User: How does this nanobody sit on its target, a DUF3108 domain-containing protein from Cytophagales?

Target: MKSGILIGTLLLLVSVQVKAQHKNPHPQTIYIPQTVYQGPVIDYKYHDGVMRLRDGTELKGRFKYNGRKTFIYRAGAQTARQKFGFSSIRRLALAGSDTLVTARTDSTVFVRMGTRLYRELASGPTMVMDQTYTVDEDRGKIGSKIYVLDDAGKFHRFNSLEKLNRWFYTYREQVGQKATDVFLNKTEIAKAIAQLNRQ

Starting nanobody: QVQLVESGGGVVQPGRSLRLSCAASGFTSDSGRIGWYRQAPGKQRELVASIYLDYDNLYYADSVKGRFTISRDNSKNTMYLQMNSLKPEDTAVYYCAKRDASRKRGSYSVWGQGTQVTVSS

The predicted pose of the binder on its target:
């Protein structure tokens, strides 16, 4: 099954931070997404960036999501367009600049895992990623999925922050860090894991 | 049963290069993480570079980015670590390891015995 989380579909499933701290959000039928940045690639427009292909080739220029798991690349205004499928992409960094300062946190980085692209939230021995998607196969819900690729190579998928927090509590103890009961949001967990990766 | 054997270590002067090899024997799979770790005297073992085989995803520690390159021989069960512009702080025992969390085989880690790399004047 190609569940096709289309990048255009992700524009409709942007998660929003409603409140600073949610210990235990009340059960509700639907969280309605608000304007949360989803990355410019979803708007079907060209964005400056850098793509690294699986063969090691690095392309600097402008990139547009073209649908059907493909991107269009142009090196400049007069160059021919080239099409790249997800299967040939290793990493795609998109920013408002065409310099490699896209290592800054305001850039959007996508990495390929299998046949899909994931937005990278933390890199290193343990990786944290997410995907935002529209309501299509899911039971009318709008949201995002969070993924962790741990240092042993296990790929974890989390449909809720509660499940991610339970996993992260255990993970901290496994790596010798004292775990706490503090509920953390996605950004806080990604930052914590990035810090642990640097140690 | 999988076994990993490192080779290619040695003593070199700063600025020189070495290429480490990690030969796998026994049954191996195209899943999991294979990579290079190092342990300097008195320090904890650290991950240097790795490949997630399922996803063709590469990782490099910040201390070696731009200097080290991990690669795999497509025709063999052999992984390489090309180490350029070596520095004294790269001195360590280098281990290759394969870690797999496949549901069919369960979680496992296989480590080589290590190869010494010494960078000194």
């Amino acid at each position: 099954m190609k569940s096709g989380i289309l990048i255009g579909t992700l524009l409709l499933l942007v998660s929003v931070q409603v409140k600073a701290q949610h210990k235990n959000p009340h059960p509700q039928t639907i969280y309605i997404p608000q304007t949360v940045y989803q990355g410019p690639v979803i708007d079907y427009k060209y964005h400056d960036g850098v793509m690294r292909l699986r063969d090691g080739t690095e392309l600097k220029g402008r990139f547009k999501y073209n649908g059907r798991k493909t991107f269009i690349y142009r090196a400049g205004a007069q160059t021919a367009r080239q099409k790249f499928g997800f299967s040939s992409i290793r990493r795609l960094a998109l920013a408002g600049s065409d310099t490699l300062v896209t290592a800054r946190t305001d850039s959007t980085v996508f990495v390929r895992m299998g046949t899909r692209l994931y937005r990278e939230l933390a890199s290193g021995p343990t990786m944290v990623m997410d995907q935002t998607y529209t309501v299509d196969e899911d039971r009318g819900k709008i949201g995002s999925k969070i993924y962790v690729l741990d240092d042993a190579g296990k790929f974890h998928r989390f449909n809720s922050l509660e499940k991610l927090n339970r996993w992260f509590y255990t993970y901290r103890e496994q790596v010798g860090q004292k775990a706490t009961d503090v509920f953390l949001n996605k950004t806080e967990i990604a930052k914590a894991i990035a810090q642990l990766n640097r140690q | 049963q999988v076994q990993l054997v490192e080779s290619g270590g040695g003593v070199v002067q700063p600025g020189r290069s070495l290429r480490l090899s990690c030969a796998a024997s026994g049954f191996t799979s195209d899943s999991g993480r294979i990579g290079w770790y190092r342990q300097a005297p008195g320090k904890q073992r650290e991950l240097v570079a790795s490949i997630y085989l399922d996803y063709d995803n590469l990782y490099y520690a910040d201390s070696v980015k731009g200097r080290f390159t991990i690669s795999r021989d497509n025709s063999k069960n052999t992984m390489y670590l090309q180490m350029n512009s070596l520095k004294p702080e790269d001195t360590a025992v280098y281990y290759c390891a394969k870690r797999d969390a496949s549901r069919k085989r369960g979680s496992y880690s296989v480590w080589g015995q290590g190869t010494q790399v010494t960078v000194s004047s």

Reply: All structures and binding effects here are computed, not measured. Numbering runs sequentially along each chain.

CDR2 supplies most of the interface. Its Asp56 forms salt bridges with target Arg54, Arg90 and Arg112, while Tyr52, Tyr55 and Asn57 cover a hydrophobic patch of target Met113, Met127, Leu149 and Phe155. Arg33 in CDR1 and Arg99 in CDR3 reach a target loop at Asp151.

User: What does Ala101Thr do in CDR3?

Reply: It is predicted to be harmful. Alanine only grazes target Ala152, Gly153 and Lys154, and the variant has no reliable placement. Such light contacts do not explain the loss.

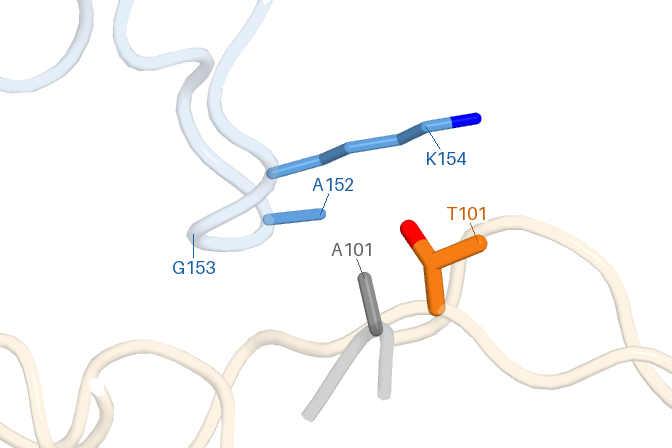
Ala101Thr, with the old side chain gray, the new one orange, and target Ala152, Gly153 and Lys154 blue. In every panel, a dashed line is a polar contact in that particular model; the text goes by what most predictions agree on, which may be fewer bonds.

User: And Arg99Val?

Reply: This variant is a poorer predicted binder. Arginine forms a salt bridge with target Asp151, which short, uncharged valine cannot replace. That may be why the model finds no convincing fit.

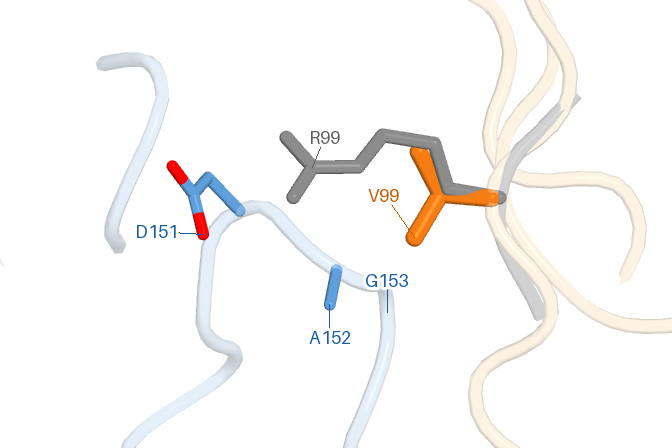
Arg99Val, overlaid on the starting pose near target Asp151.

User: What about Arg33Met, Asn57Val, Leu58Ile and Tyr108Glu together?

Reply: The calculation disfavors them. Originally, Arg33 hydrogen-bonds to the target backbone at Pro125 and Asp151, Asn57 touches target Met113 and Met127, Leu58 lies against target Arg90, and Tyr108 has no stable partner. The variant's placement is uncertain, and no single substitution can be blamed.

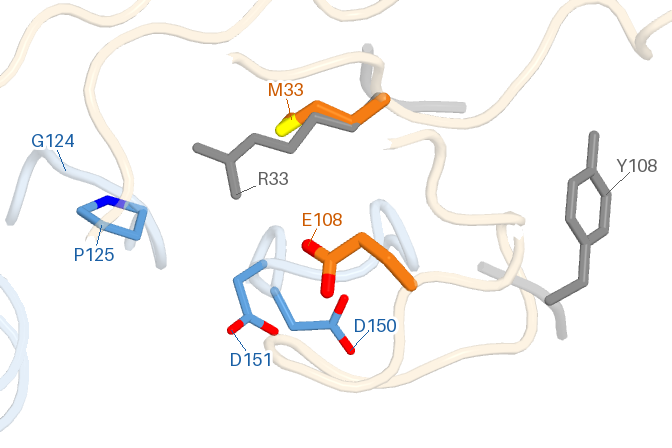
Arg33Met and Tyr108Glu, overlaid on the starting pose with target Pro125 and Asp151.

User: How does Tyr55Asn fare?

Reply: It gives a poorer predicted binder. Tyrosine rests on target Met113, Leu149 and Phe155. Small, polar asparagine probably cannot cover that greasy surface, and no dependable pose emerges.

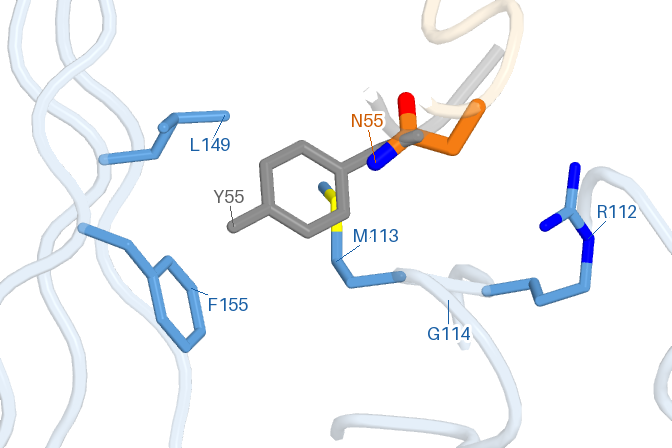
Tyr55Asn, overlaid on the starting pose beside target Met113, Leu149 and Phe155.

User: And Asn57Tyr, in the same loop?

Reply: This is predicted to be helpful, and the variant becomes the current lead. Tyrosine keeps the contacts with target Met113 and Met127 and adds Val111. Better hydrophobic coverage seems to outweigh the hydrogen bonds lost from Arg33 to target Pro125 and from Tyr52 to target Asp150.

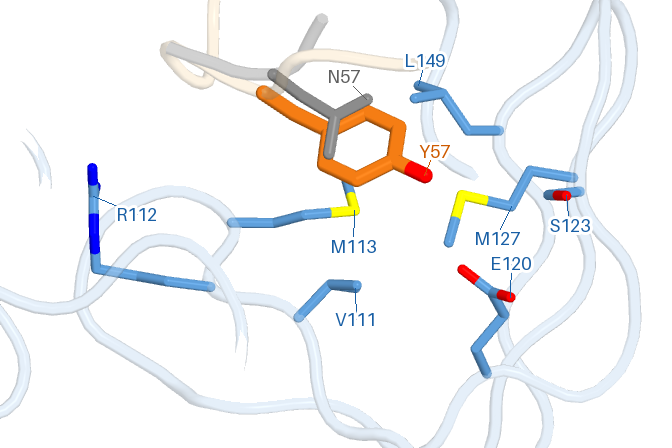
Asn57Tyr among target Val111, Met113 and Met127.

User: What if that lead takes Tyr59Gln and Asp100Met?

Reply: The pair is disfavored by the calculation. In CDR2, Tyr59 lies along target Ser123 and Gly124, whereas glutamine keeps only Gly124, hydrogen-bonding to its backbone. Position 100 skims target Ala152 either way. Binder Ser107 gains a hydrogen bond to target Asp151, but Arg33 loses its own, and framework Leu47 leaves target Pro125. The new bonds apparently do not repay those losses.

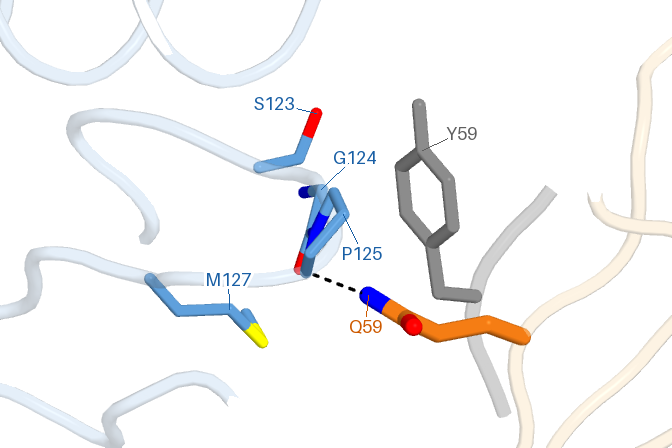
Tyr59Gln beside target Ser123, Gly124 and Pro125.

User: What happens with Tyr55Thr?

Reply: It is predicted to be harmful. The lead's ring covers target Met113, Leu149 and Phe155, and its backbone bonds to target Gly114. The variant cannot be placed reliably; like asparagine, threonine is probably too small.

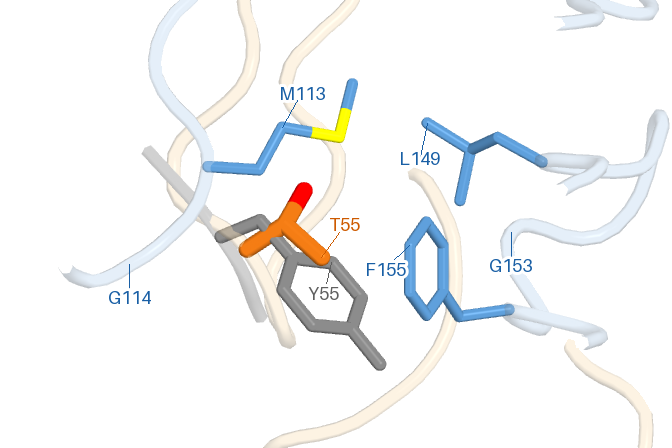
Tyr55Thr near target Met113, Gly114, Leu149 and Phe155.

User: And Asp100Trp in CDR3?

Reply: It is predicted to be harmless but no real help, so the lead stays. Both residues merely brush target Ala152, which may explain why such different chemistry matters so little.

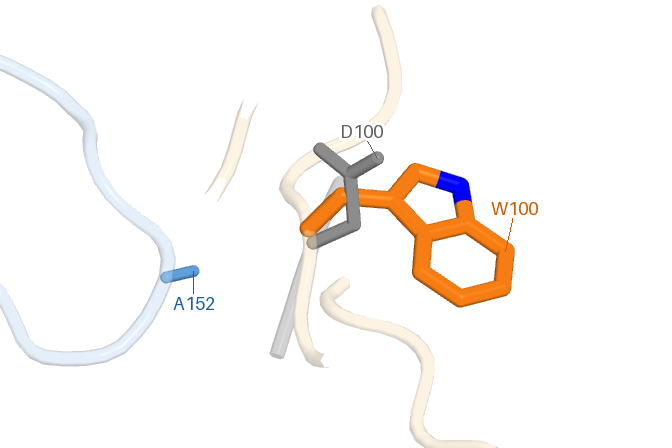
Asp100Trp beside target Ala152.

User: How about Asp54Glu, Leu58Val, Tyr59Arg and Asp100Phe?

Reply: Together they make a poorer predicted binder. In the lead, Leu58 meets target Arg90 and Tyr59 meets target Ser123 and Gly124, while both aspartates are peripheral. Disturbed CDR2 packing is plausible, but without a trustworthy pose the cause stays open.

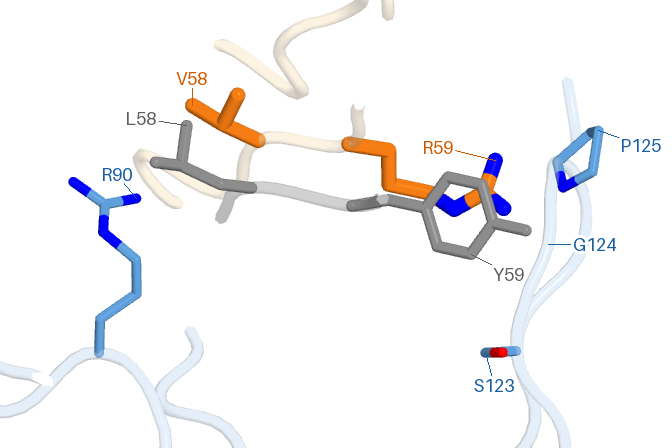
Tyr59Arg and Leu58Val with target Arg90, Ser123 and Gly124.

User: What about Arg33Leu, Tyr52Val, Tyr57Phe and Tyr59Ala?

Reply: The calculation strongly disfavors this variant, leaving its placement unresolved. In the lead, Tyr52 hydrogen-bonds to the target backbone at Gly124 and Pro125, Arg33 does so at Asp151, and Tyr57 and Tyr59 supply packing. Removing rings and hydrogen-bond donors together may strip away too much support.

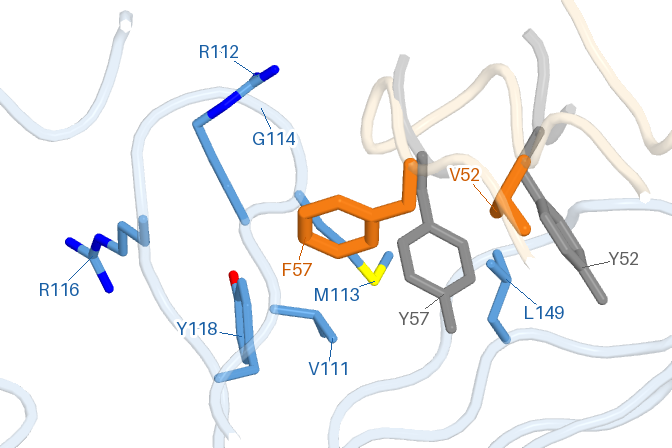
Tyr57Phe and Tyr52Val, overlaid on the lead's pose near target Val111, Met113 and Leu149.

User: And Tyr52Arg alone?

Reply: It is a poorer predicted binder. Arginine bonds to the target backbone at Pro125 and Asp150 and still touches Leu149, but gives up Gly124 and Gly153. Binder Tyr55 also loses target Phe155, and Arg33 trades its backbone bond with target Asp151 for a salt bridge. Hydrogen bonding alone seems not to replace the ring's fit.

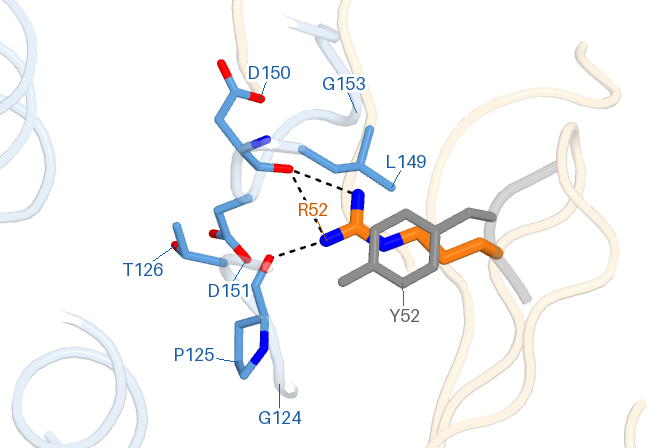
Tyr52Arg beside target Pro125, Leu149 and Asp150.

User: What does Tyr52Pro do?

Reply: It is predicted to be very harmful, with no credible pose. Proline lacks the hydroxyl and the aromatic ring that lies against target Leu149 and Gly153, and it may also distort CDR2.

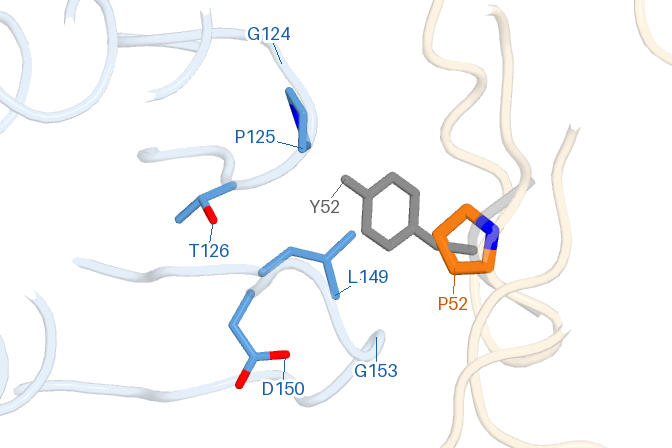
Tyr52Pro near target Pro125, Leu149 and Gly153.

User: And Tyr52Gln with Asp56Val?

Reply: This is a far poorer predicted binder, and it has no settled placement. Besides the loss of the Tyr52 ring, valine removes the charge that pairs with target Arg54, Arg90 and Arg112. Either substitution could contribute.

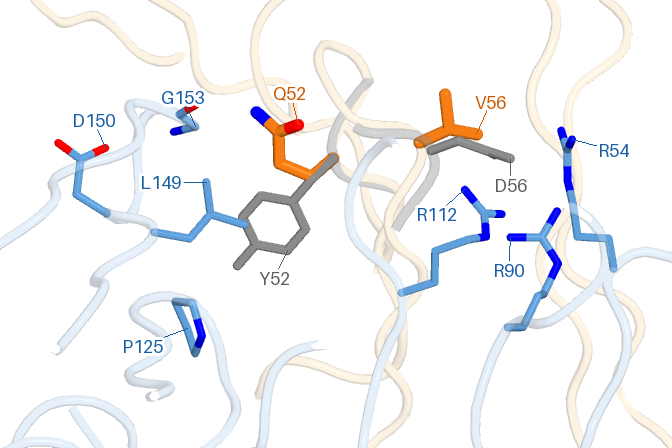
Tyr52Gln and Asp56Val, overlaid on the lead's pose with target Arg54, Arg90, Arg112 and Leu149.

User: How do Tyr57Val and Leu58Ile fare?

Reply: The calculation favors them, and both enter the current lead. Valine keeps target Val111, Met113 and Met127 and adds Leu149, while isoleucine stays against target Arg90. Compact, branched side chains may fit these strands well, although neither earns the credit alone.

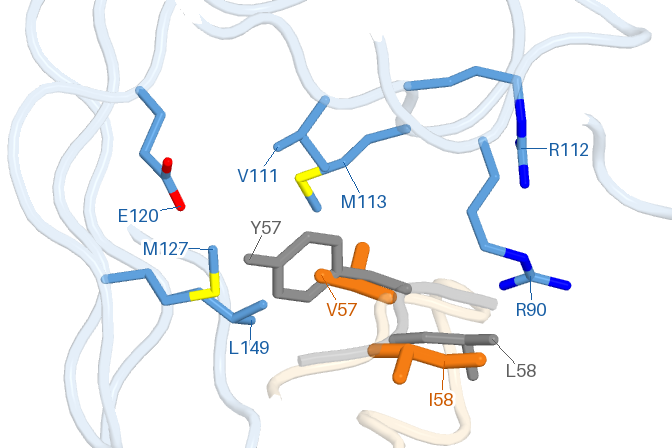
Tyr57Val and Leu58Ile with target Arg90, Val111, Met113, Met127 and Leu149.

User: What about Arg33Met and Arg103Ser?

Reply: They are predicted to be harmful. Arg33 touches target Pro125 and bonds to the Asp151 backbone, whereas methionine only skirts target Asp151 to Gly153. Binder Tyr59 also loses target Ser123. Position 103 has no lasting contact either way, so the visible losses center on position 33, though its effect is not isolated.

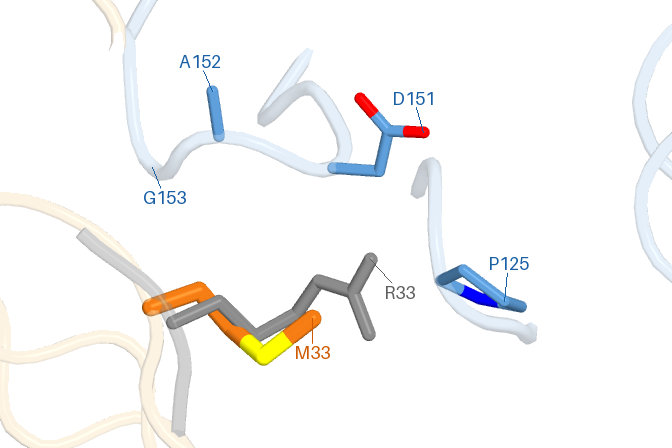
Arg33Met near target Pro125, Asp151 and Ala152.

User: And Arg33Met, Asp100Trp, Ala101Thr and Tyr108Glu?

Reply: This variant is a better predicted binder and becomes the current lead. Met33 gives up arginine's contacts but settles against target Ala152, and Thr101 rests on target Lys154, which alanine hardly reaches. Trp100 stays marginal, and Glu108 has no steady partner.

In CDR2, Tyr55 and Asp56 gain backbone hydrogen bonds to target Arg112, Tyr59 exchanges target Ser123 for Pro125, and Tyr52 loses its bond to target Gly124. The gain may come from a shared adjustment of the interface.

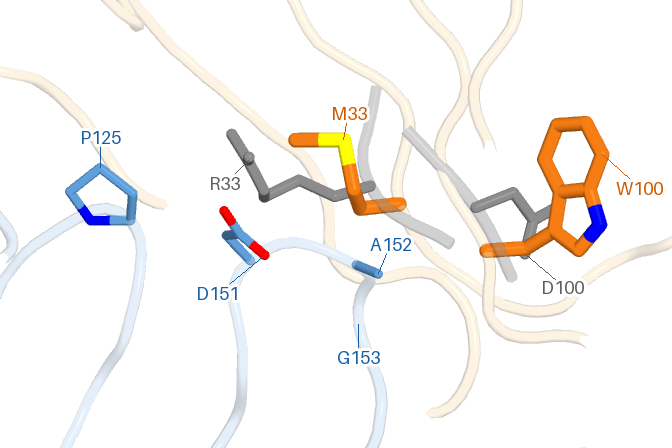
Arg33Met and Asp100Trp with target Asp151, Ala152 and Gly153.

User: What do Asp56Trp and Val57Tyr do?

Reply: They are strongly disfavored by the calculation. Tryptophan loses aspartate's salt bridges and backbone bonds, only grazing target Arg54 and Arg112. Binder Tyr55, Ile58 and Tyr59 lose contacts too. Tyr57 keeps valine's partners and serves well in an earlier lead, so losing Asp56 is the likelier cause.

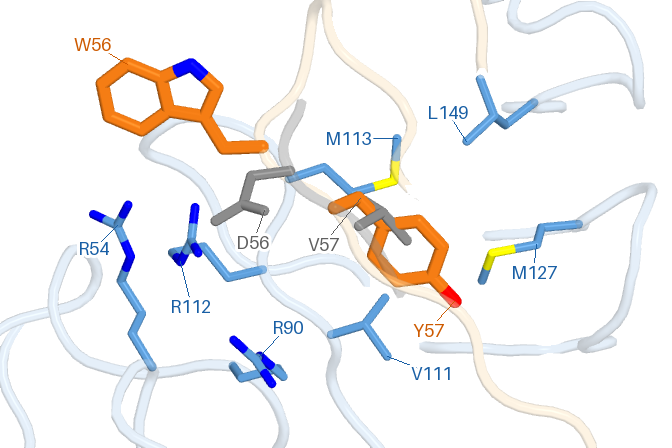
Val57Tyr and Asp56Trp with target Arg54, Arg90, Arg112 and Met113.

User: Which design is best overall?

Reply: The lead carrying Arg33Met, Asn57Val, Leu58Ile, Asp100Trp, Ala101Thr and Tyr108Glu. It is a far better predicted binder than the start, with a confidently modeled interface.

Final nanobody: QVQLVESGGGVVQPGRSLRLSCAASGFTSDSGMIGWYRQAPGKQRELVASIYLDYDVIYYADSVKGRFTISRDNSKNTMYLQMNSLKPEDTAVYYCAKRWTSRKRGSESVWGQGTQVTVSS

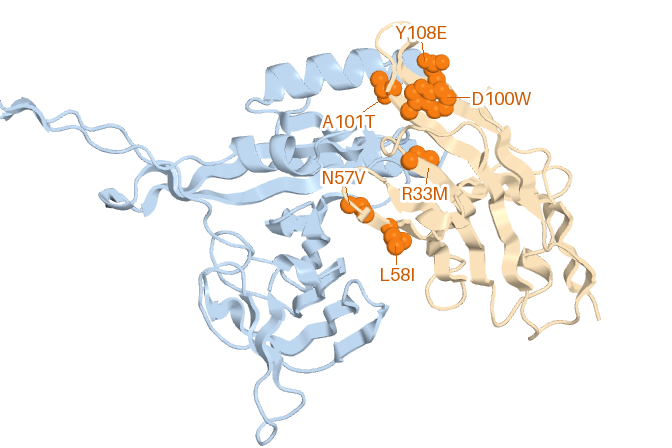
The final complex, with the target pale blue, the binder pale orange and the changed side chains as orange spheres.

User: So what does this target want from a binder?

Reply: The predictions favor an interface carried by CDR2. Asp56 supplies negative charge to the target's arginine cluster, Tyr52 combines ring packing with a hydrogen bond to the target backbone, and Tyr55 covers the hydrophobic patch. Position 57 suits a side chain with nonpolar surface, with valine beside Ile58 faring best. Tyr59 lies along the target's Gly124 and Pro125, and Arg99 pairs with target Asp151.

The predictions argue against replacing the rings at 52 and 55 or removing the charge at 99, and probably at 56. Other choices depend on context: Ala101Thr alone is disfavored in the starting design, as is the group of Arg33Met, Asn57Val, Leu58Ile and Tyr108Glu, yet all belong to the best predicted binder.